# Tuning a nanobody against an Asgard OB-fold protein

The starting design is a nanobody whose three CDRs sit across a helical stretch and neighbouring loops of its target, a Zn-ribbon domain-containing OB-fold protein from the Asgard archaea. Nothing here is measured: both structures and outcomes are computational predictions.

Target sequence: MVRQKGEFQIRWKTDLPYKWAIGKLAVKYFEELEKRRIMGSKCPKCGKMHMPPRGVCADCFVEMTVNDMVELSRKGTLKGFTVVNYPFVDPNTGAMRPFPYGYVICQLDGADTYLMHFCDETDHTKFKIGQRVEVVFCDELPKDHESYRPELKGDIYDIPFIRLLKDEEK

Starting nanobody: QVQLQESGGGLVQPGGSLRLSCAASGSDSIFIRMGWYRQAPGKQRELVAAISLLGKTKYADSVKGRFTISRDNAKNTVYLQMNSLKPEDTAVYYCTAKSFDTILLYWGQGTQVTVSS

Predicted structure:
């Protein structure tokens, strides 16, 4: 068995056995991602907007289905960050992700939960909690960018990273 | 706790075929990507094949046209059909899976594939 230095398993907390519902939500999420639409799931009882989408509302335990999925903004607000100084092997390419790299916690506009993802900023002094961020799609990158992948649709690499917005970009 | 269990490895003559299987157990997680890596003695681990939740595939150049990856989403199981095997395919093959809600990759214990006369 081969493991990267510093590799460990991190899991979103859930104790509920809801894989049937979340499986359909995951498929729909990636189908809409092919269309560059970012979908959350809204609790039909309390209205809590989950992004990433969930099959069961954590507060109400009400099941959410594909009919409860709603498009959200690709812009949001930075809630947390770190700069990771350990290598990470990309499971899809077998290549080591260059380090350091940013990893952020953000809240997309309209969401009541947080999204964690990579960030292209590596200078920890440039992060400011509360600043605006935006989801970047791989086919919006310059064609010579290593993450430019116009052929990848409906995959986790559709969003290679979150970027920090400049003040004028809001 | 997620466990990935590989099966189907073994000894085979050049030109032969093997079918690897890997089942995820102990979890209700949805795996957005499953795949196979291999590591030959003295070599770095390399990706062999990967398949997304929507069925999109990627192959190492060295196995294209000979290997086929597939998955059964209902069983959380990934398969690797290996045809026209060559001695250079000899390695320990590791199953991998990535869940929907984390960036971490789960690894199986590995299964030996040996291609020899």
């Amino acid at each position: 068995m081969v493991r990267q230095k510093g590799e460990f398993q991190i899991r979103w907390k859930t104790d509920l056995p809801y894989k049937w519902a979340i499986g359909k939500l995951a498929v729909k999420y990636f189908e809409e991602l092919e269309k560059r639409r970012i979908m959350g799931s809204k609790c039909p009882k309390c209205g809590k907007m989950h992004m990433p989408p969930r099959g069961v509302c954590a507060d109400c335990f009400v099941e959410m289905t594909v009919n409860d999925m709603v498009e959200l903004s690709r812009k949001g607000t930075l809630k947390g960050f770190t700069v990771v100084n350990y290598p990470f092997v990309d499971p899809n390419t077998g290549a080591m992700r260059p380090f350091p790299y940013g990893y952020v916690i953000c809240q997309l506009d309209g969401a009541d939960t947080y999204l964690m993802h990579f960030c292209d900023e590596t200078d920890h002094t440039k992060f400011k909690i509360g600043q605006r961020v935006e989801v970047v799609f791989c086919d919006e990158l310059p064609k010579d960018h290593e993450s430019y992948r116009p052929e990848l649709k409906g995959d986790i690499y559709d969003i290679p990273f979150i970027r920090l917005l400049k003040d004028e970009e809001k | 706790q997620v466990q990935l269990q590989e099966s189907g490895g073994g000894l085979v003559q050049p030109g032969g075929s093997l079918r690897l299987s890997c089942a995820a157990s102990g979890s209700d997680s949805i795996f957005i990507r499953m795949g196979w890596y291999r590591q030959a003695p003295g070599k770095q681990r390399e990706l062999v094949a990967a398949i997304s939740l929507l069925g999109k595939t990627k192959y190492a150049d060295s196995v294209k046209g000979r290997f086929t990856i597939s998955r059964d989403n209902a069983k959380n199981t990934v398969y690797l059909q290996m045809n026209s095997l060559k001695p250079e395919d000899t390695a320990v093959y590791y199953c991998t899976a990535k869940s929907f809600d984390t960036i971490l990759l789960y690894w199986g214990q590995g299964t030996q594939v040996t291609v020899s006369s």

Numbering runs sequentially along each chain, without an antibody scheme, and residues are the nanobody's unless marked as the target's.

On the helical side the interface is mostly hydrophobic. I30 lies against target K19, I22 and G23, and L53 covers target A26 and V27. I32, L54 and F100 gather around target F30, while K56 forms a salt bridge with target E34. On the loop side, K98 and L105 meet target P91, and framework Y37 hydrogen-bonds to the backbone of target G94.

## Trial 1: S52->R + Y106->V

S52->R + Y106->V is expected to reduce affinity, so the starting design remains the current lead. S52 in CDR2 only grazes target D155, and Y106 in CDR3 has no consistent partner. The variant cannot be placed reliably, and those sparse contacts do not explain why.

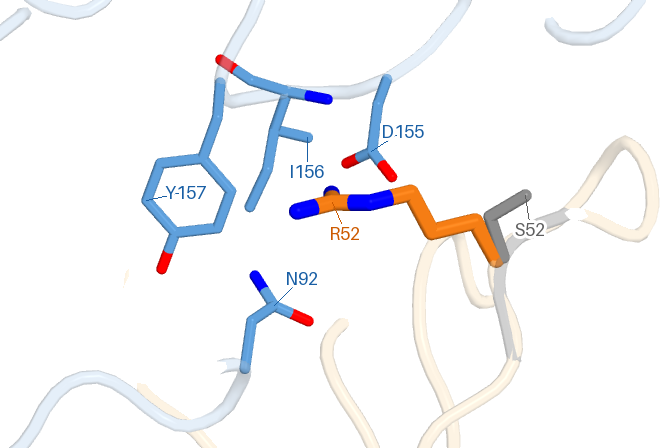
S52->R with the variant laid onto the earlier pose, showing the old side chain in gray, the new in orange, and target N92, D155, I156 and Y157 in blue. In every panel, a dashed line is a polar contact in that particular model; the description keeps to bonds found in a majority of the models.

## Trial 2: I32->L + L54->F

With I32->L + L54->F, the modelled interface deteriorates. I32 in CDR1 and L54 in CDR2 both rest on target F30 in the current lead, whereas the variant finds no convincing pose. Both replacements are still hydrophobic, which suggests that shape matters at one or both positions.

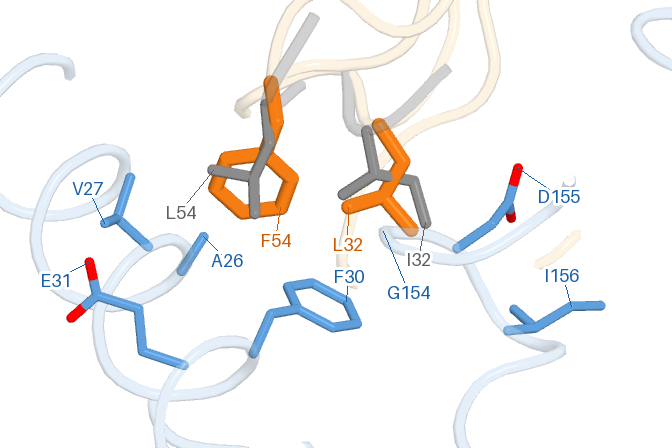
I32->L and L54->F, with target F30, G154 and I156 among the residues shown.

## Trial 3: I30->V + K56->R

I30->V + K56->R is expected to enhance affinity greatly, and the variant becomes the current lead. In CDR1, the smaller valine keeps target I22 and G23 but releases target K19. In CDR2, arginine preserves the salt bridge to target E34 and lies along target K153, despite their like charges, where lysine made a backbone hydrogen bond.

The pose shifts too: L54 reaches target E31 and K98 pairs with target D155, while I103 leaves target Y103. The gain may come from this reseating, and neither substitution can take the credit alone.

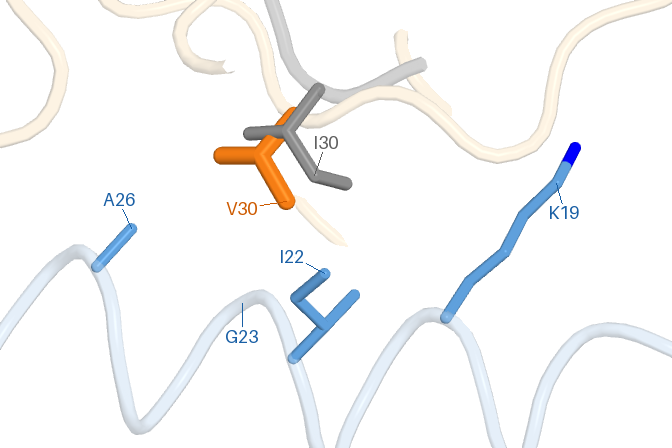
I30->V beside target K19, I22, G23 and A26.

## Trial 4: L53->S + L54->S

The modelled interface deteriorates sharply with L53->S + L54->S. Between them, these CDR2 leucines cover target A26, V27, F30 and E31, and without them no dependable pose emerges. Two small polar serines probably leave too much of this largely nonpolar helical surface uncovered.

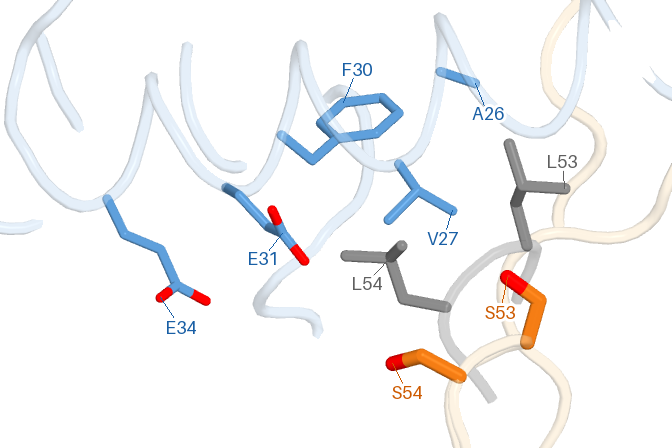
L53->S and L54->S with target A26, V27, F30, E31 and E34.

## Trial 5: S27->F + R56->K

S27->F + R56->K is expected to reduce affinity substantially. Position 27 in CDR1 has no persistent target contact with either side chain, and lysine at 56 meets target E34 and K153 much as arginine does. The contacts therefore leave the loss unexplained. Arginine's broader charged group may fit better, or an unpartnered phenylalanine may be costly.

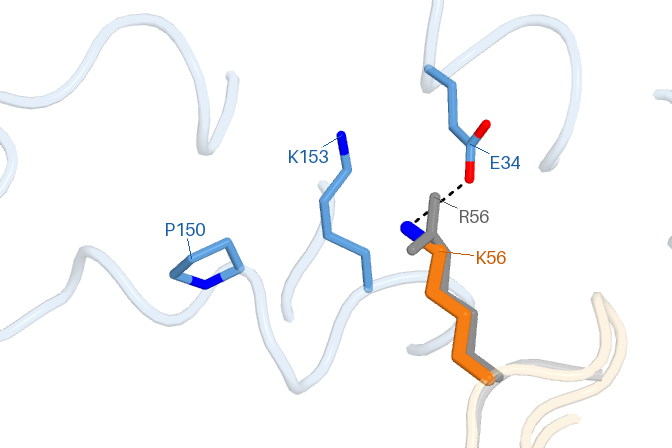
R56->K near target E34, P150 and K153.

## Trial 6: R33->S + L105->V

Predicted affinity falls with R33->S + L105->V. In the current lead, R33 in CDR1 spans two parts of the target, touching target N92 while bonding to the backbone of target L152 and forming a salt bridge with target D155. Serine hydrogen-bonds to target N92 but loses the other links. Valine at 105 in CDR3 still meets target P91, while L54 slips off target F30 and E31. Losing arginine's reach and charge is a plausible cause, though the smaller valine may contribute.

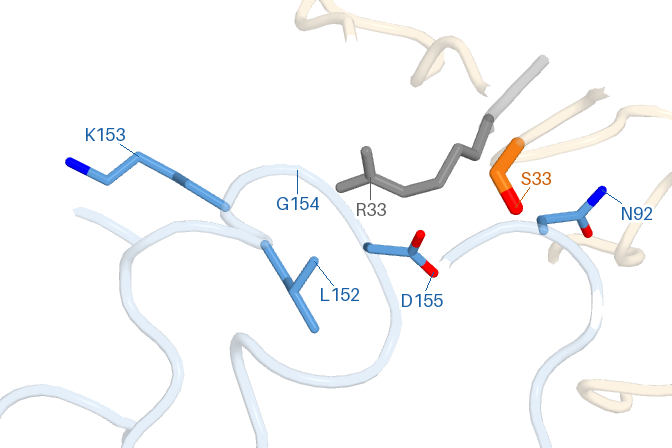
R33->S with target N92 and L152 through D155.

## Trial 7: F100->V + L105->F

The CDR3 pair F100->V + L105->F makes the modelled interface deteriorate. F100 nestles among target A26, Y29, F30 and P53, whereas valine, in a shifted pose, meets target W20 instead. Phenylalanine at 105 keeps target P91 and adds target N92, but this apparently cannot offset removing the ring from that hydrophobic cluster.

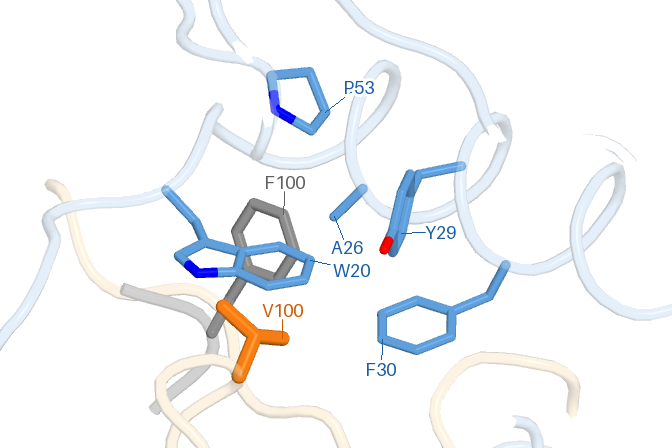
F100->V with target W20, A26, Y29, F30 and P53.

## Trial 8: I32->P + L105->F

I32->P + L105->F leaves predicted affinity about the same, and neither substitution is kept. Proline holds on to target F30 and exchanges target D155 for I156, while phenylalanine touches target P91 and I156. As the pose shifts, R33 gains target I156 and Y157, and L54 loses target V27. It looks like an even trade, and hints that F100->V is the costlier change in trial 7.

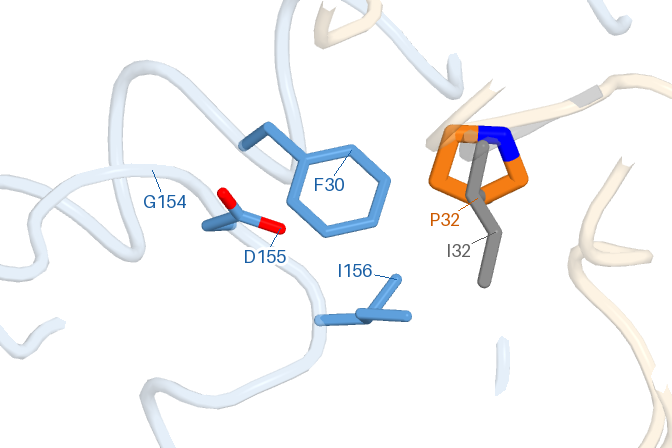
I32->P beside target F30, G154, D155 and I156.

## Trial 9: K58->N + I103->F

With K58->N + I103->F, the modelled interface improves, and both substitutions pass into the current lead. K58 in CDR2 has no stable partner, but the shorter, neutral asparagine settles against target E151. In CDR3, phenylalanine meets target I156 as isoleucine does, and framework Y37 picks up target T93. The new contacts or the broader aromatic surface could each be helping.

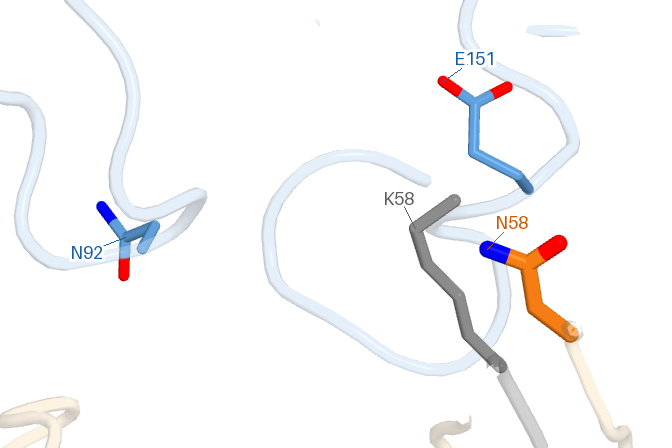
K58->N near target N92 and E151.

## Trial 10: S52->E + R56->Y

A large drop in affinity is expected from S52->E + R56->Y. In the current lead, S52 sits against target G154 and R56 pairs with target E34; the variant has no trustworthy pose. Tyrosine cannot form that salt bridge, and glutamate would add bulk and negative charge beside a loop carrying target D155. Either could unsettle CDR2.

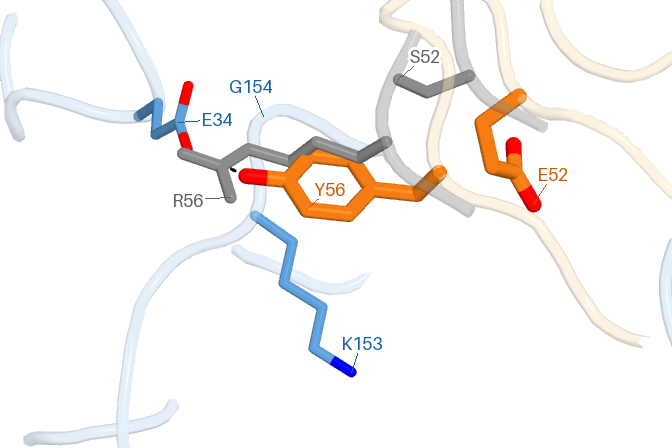
S52->E and R56->Y with target E34, K153 and G154.

## Trial 11: V30->N + D101->V

The modelled interface deteriorates markedly with V30->N + D101->V. Asparagine retains valine's contacts with target I22 and G23 and adds a hydrogen bond to the backbone of target K19. Position 101 in CDR3 merely brushes target I22 either way, while F100 trades target L25 for I22. These small changes hardly explain the result, although stripping water from an amide beside a nonpolar side chain may cost more than the bond returns.

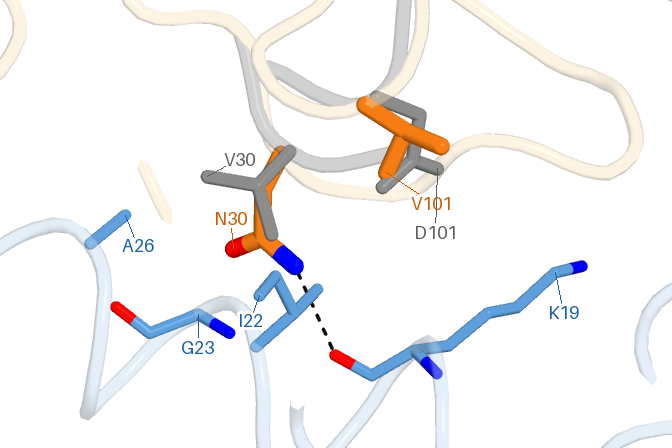
V30->N and D101->V near target K19, I22, G23 and A26.

## Trial 12: F103->R + L105->W

F103->R + L105->W is expected to enhance affinity, and this variant takes over as the current lead. Tryptophan spreads across target P91 and N92, where leucine reaches only the proline. Arginine at 103 gives up target I156 and just skims target P52 and P53.

R33 also rearranges, exchanging its salt bridge to target D155 for hydrogen bonds to target N92 and the backbone of target K153, and D28 gains target Y18. Aromatic rings pack well against proline, making tryptophan an attractive explanation, but its effect is not isolated.

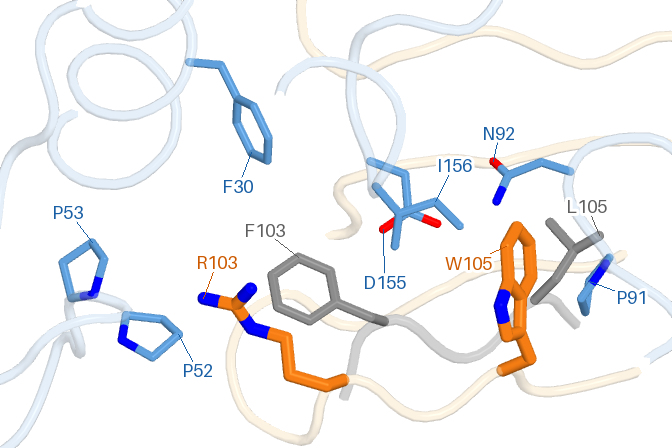
F103->R and L105->W with target P52, P53, P91, N92 and I156.

## Trial 13: D28->F + V30->I

Predicted affinity drops steeply with the CDR1 pair D28->F + V30->I. Phenylalanine meets target Y18, as aspartate does. Isoleucine keeps target G23 but touches target K19 in place of I22, and both I32 and K98 lose their packing against target D155. Extra bulk in CDR1 may be levering the nanobody away from that loop.

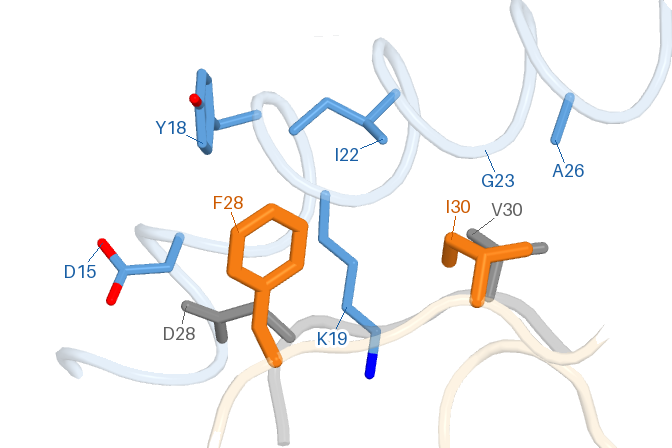
D28->F and V30->I beside target Y18, K19, I22 and G23.

## Trial 14: L54->F + R56->Q

L54->F + R56->Q is expected to reduce affinity greatly. Phenylalanine keeps target V27 and F30 but loses leucine's contact with target E31. Neutral glutamine forfeits the salt bridge to target E34 and makes only glancing contact around target K153. The lost charge pair is a likely contributor, though both changes thin out the contacts of CDR2.

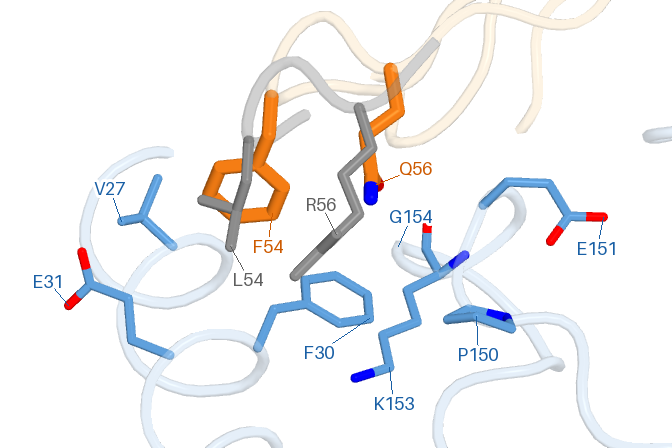
L54->F and R56->Q with target V27, F30, E31, E151 and K153.

## Trial 15: R33->D + L53->Y

With R33->D + L53->Y, the modelled interface deteriorates severely. In the current lead, R33 links target N92 and K153 while lying against target D155, and L53 covers target A26 and V27. The variant's placement is too uncertain to read contacts from. Aspartate might be repelled by target D155, and tyrosine might be too large to sit against the helix.

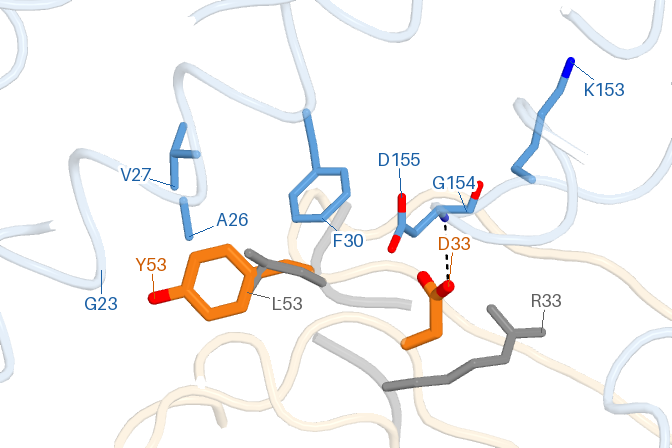
R33->D and L53->Y with target A26, V27, K153 and D155.

## Trial 16: S52->R + L54->F

Much weaker binding is predicted for S52->R + L54->F. Where serine makes only light contact, arginine hydrogen-bonds to the backbone of target E151 and K153 and rests on target L152. However, R56 loses its salt bridge to target E34, Y37 loses its bond to target G94, and phenylalanine at 54 again misses target E31. The new bonds seem to come at the expense of more useful interactions.

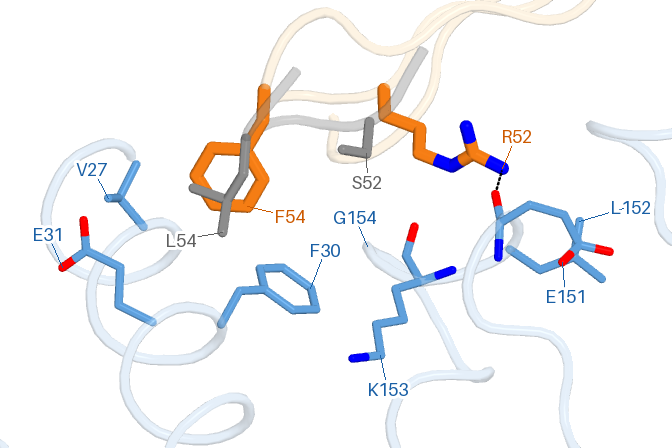
S52->R and L54->F with target V27, F30, E31 and E151 through G154.

## Trial 17: R33->H + F100->D

R33->H + F100->D is expected to reduce affinity sharply. F100 in the current lead is surrounded by target I22, L25, A26, F30 and P53, a nonpolar setting that should suit a carboxylate poorly. Histidine probably lacks the reach that lets R33 join target N92 and K153. No reliable pose is available to check either inference.

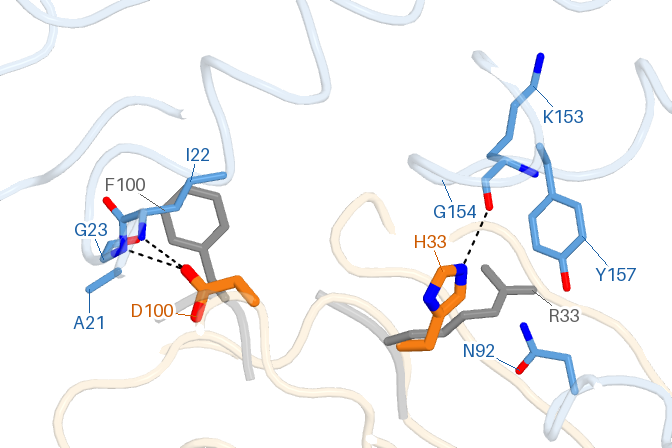
R33->H and F100->D with target I22, G23, N92 and K153.

## Trial 18: L53->V + K98->A

The modelled interface deteriorates greatly with L53->V + K98->A. Valine touches target F30 in place of target A26 and V27. Alanine in CDR3 has no lasting contact, so the salt bridge from K98 to target D155 disappears. R33 pairs with that aspartate instead but releases the backbone of target K153. Shortening both side chains plausibly loosens the hold on helix and loop together.

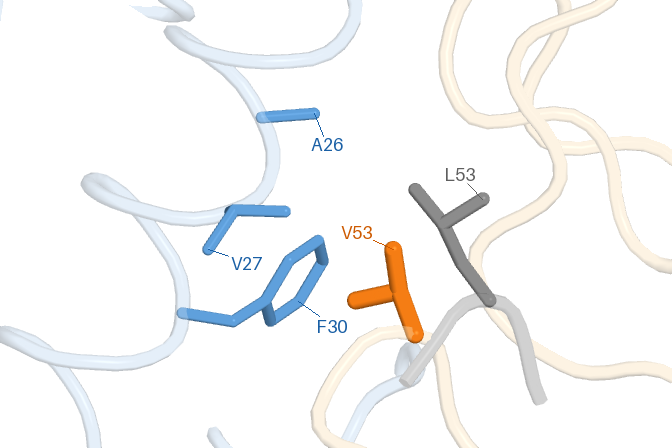
L53->V beside target A26, V27 and F30.

## The resulting design

The best design overall comes from trial 12. It carries I30->V + K56->R + K58->N + I103->R + L105->W relative to the start, has a confidently modelled interface, and is expected to bind much more strongly.

Final nanobody: QVQLQESGGGLVQPGGSLRLSCAASGSDSVFIRMGWYRQAPGKQRELVAAISLLGRTNYADSVKGRFTISRDNAKNTVYLQMNSLKPEDTAVYYCTAKSFDTRLWYWGQGTQVTVSS

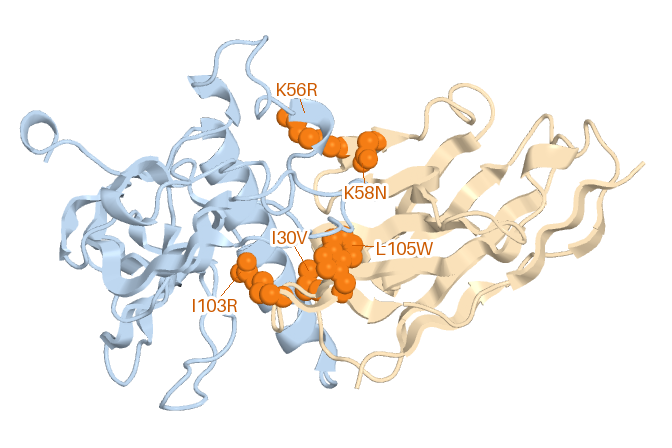
The whole final complex, with the target pale blue, the nanobody pale orange, and side chains that differ from the start as orange spheres.

## What this target wants from a binder

Because the substitutions come in pairs, preferences at single positions are inferences. Against the target's helical face, the predictions favor closely fitted hydrophobic side chains: a compact valine at 30 on target I22 and G23, leucines at 53 and 54 across target A26, V27 and F30, and phenylalanine at 100 between the helix and target P53.

Around that patch, they favor long, positively charged residues. R56 pairs with target E34, K98 pairs with target D155, and R33 ties target N92 to the backbone of target K153. The target loop from P91 to G94 is held by two aromatics, Y37 and W105, while a neutral N58 fits beside target E151 and L152. Position 103 appears more permissive.

The predictions argue against polar replacements in the hydrophobic patch, shortening or neutralizing the three basic residues, and added bulk at 52 or 54, where every variant tried fares worse. They favor keeping the hold on both helix and loops over gaining an extra hydrogen bond that disturbs it.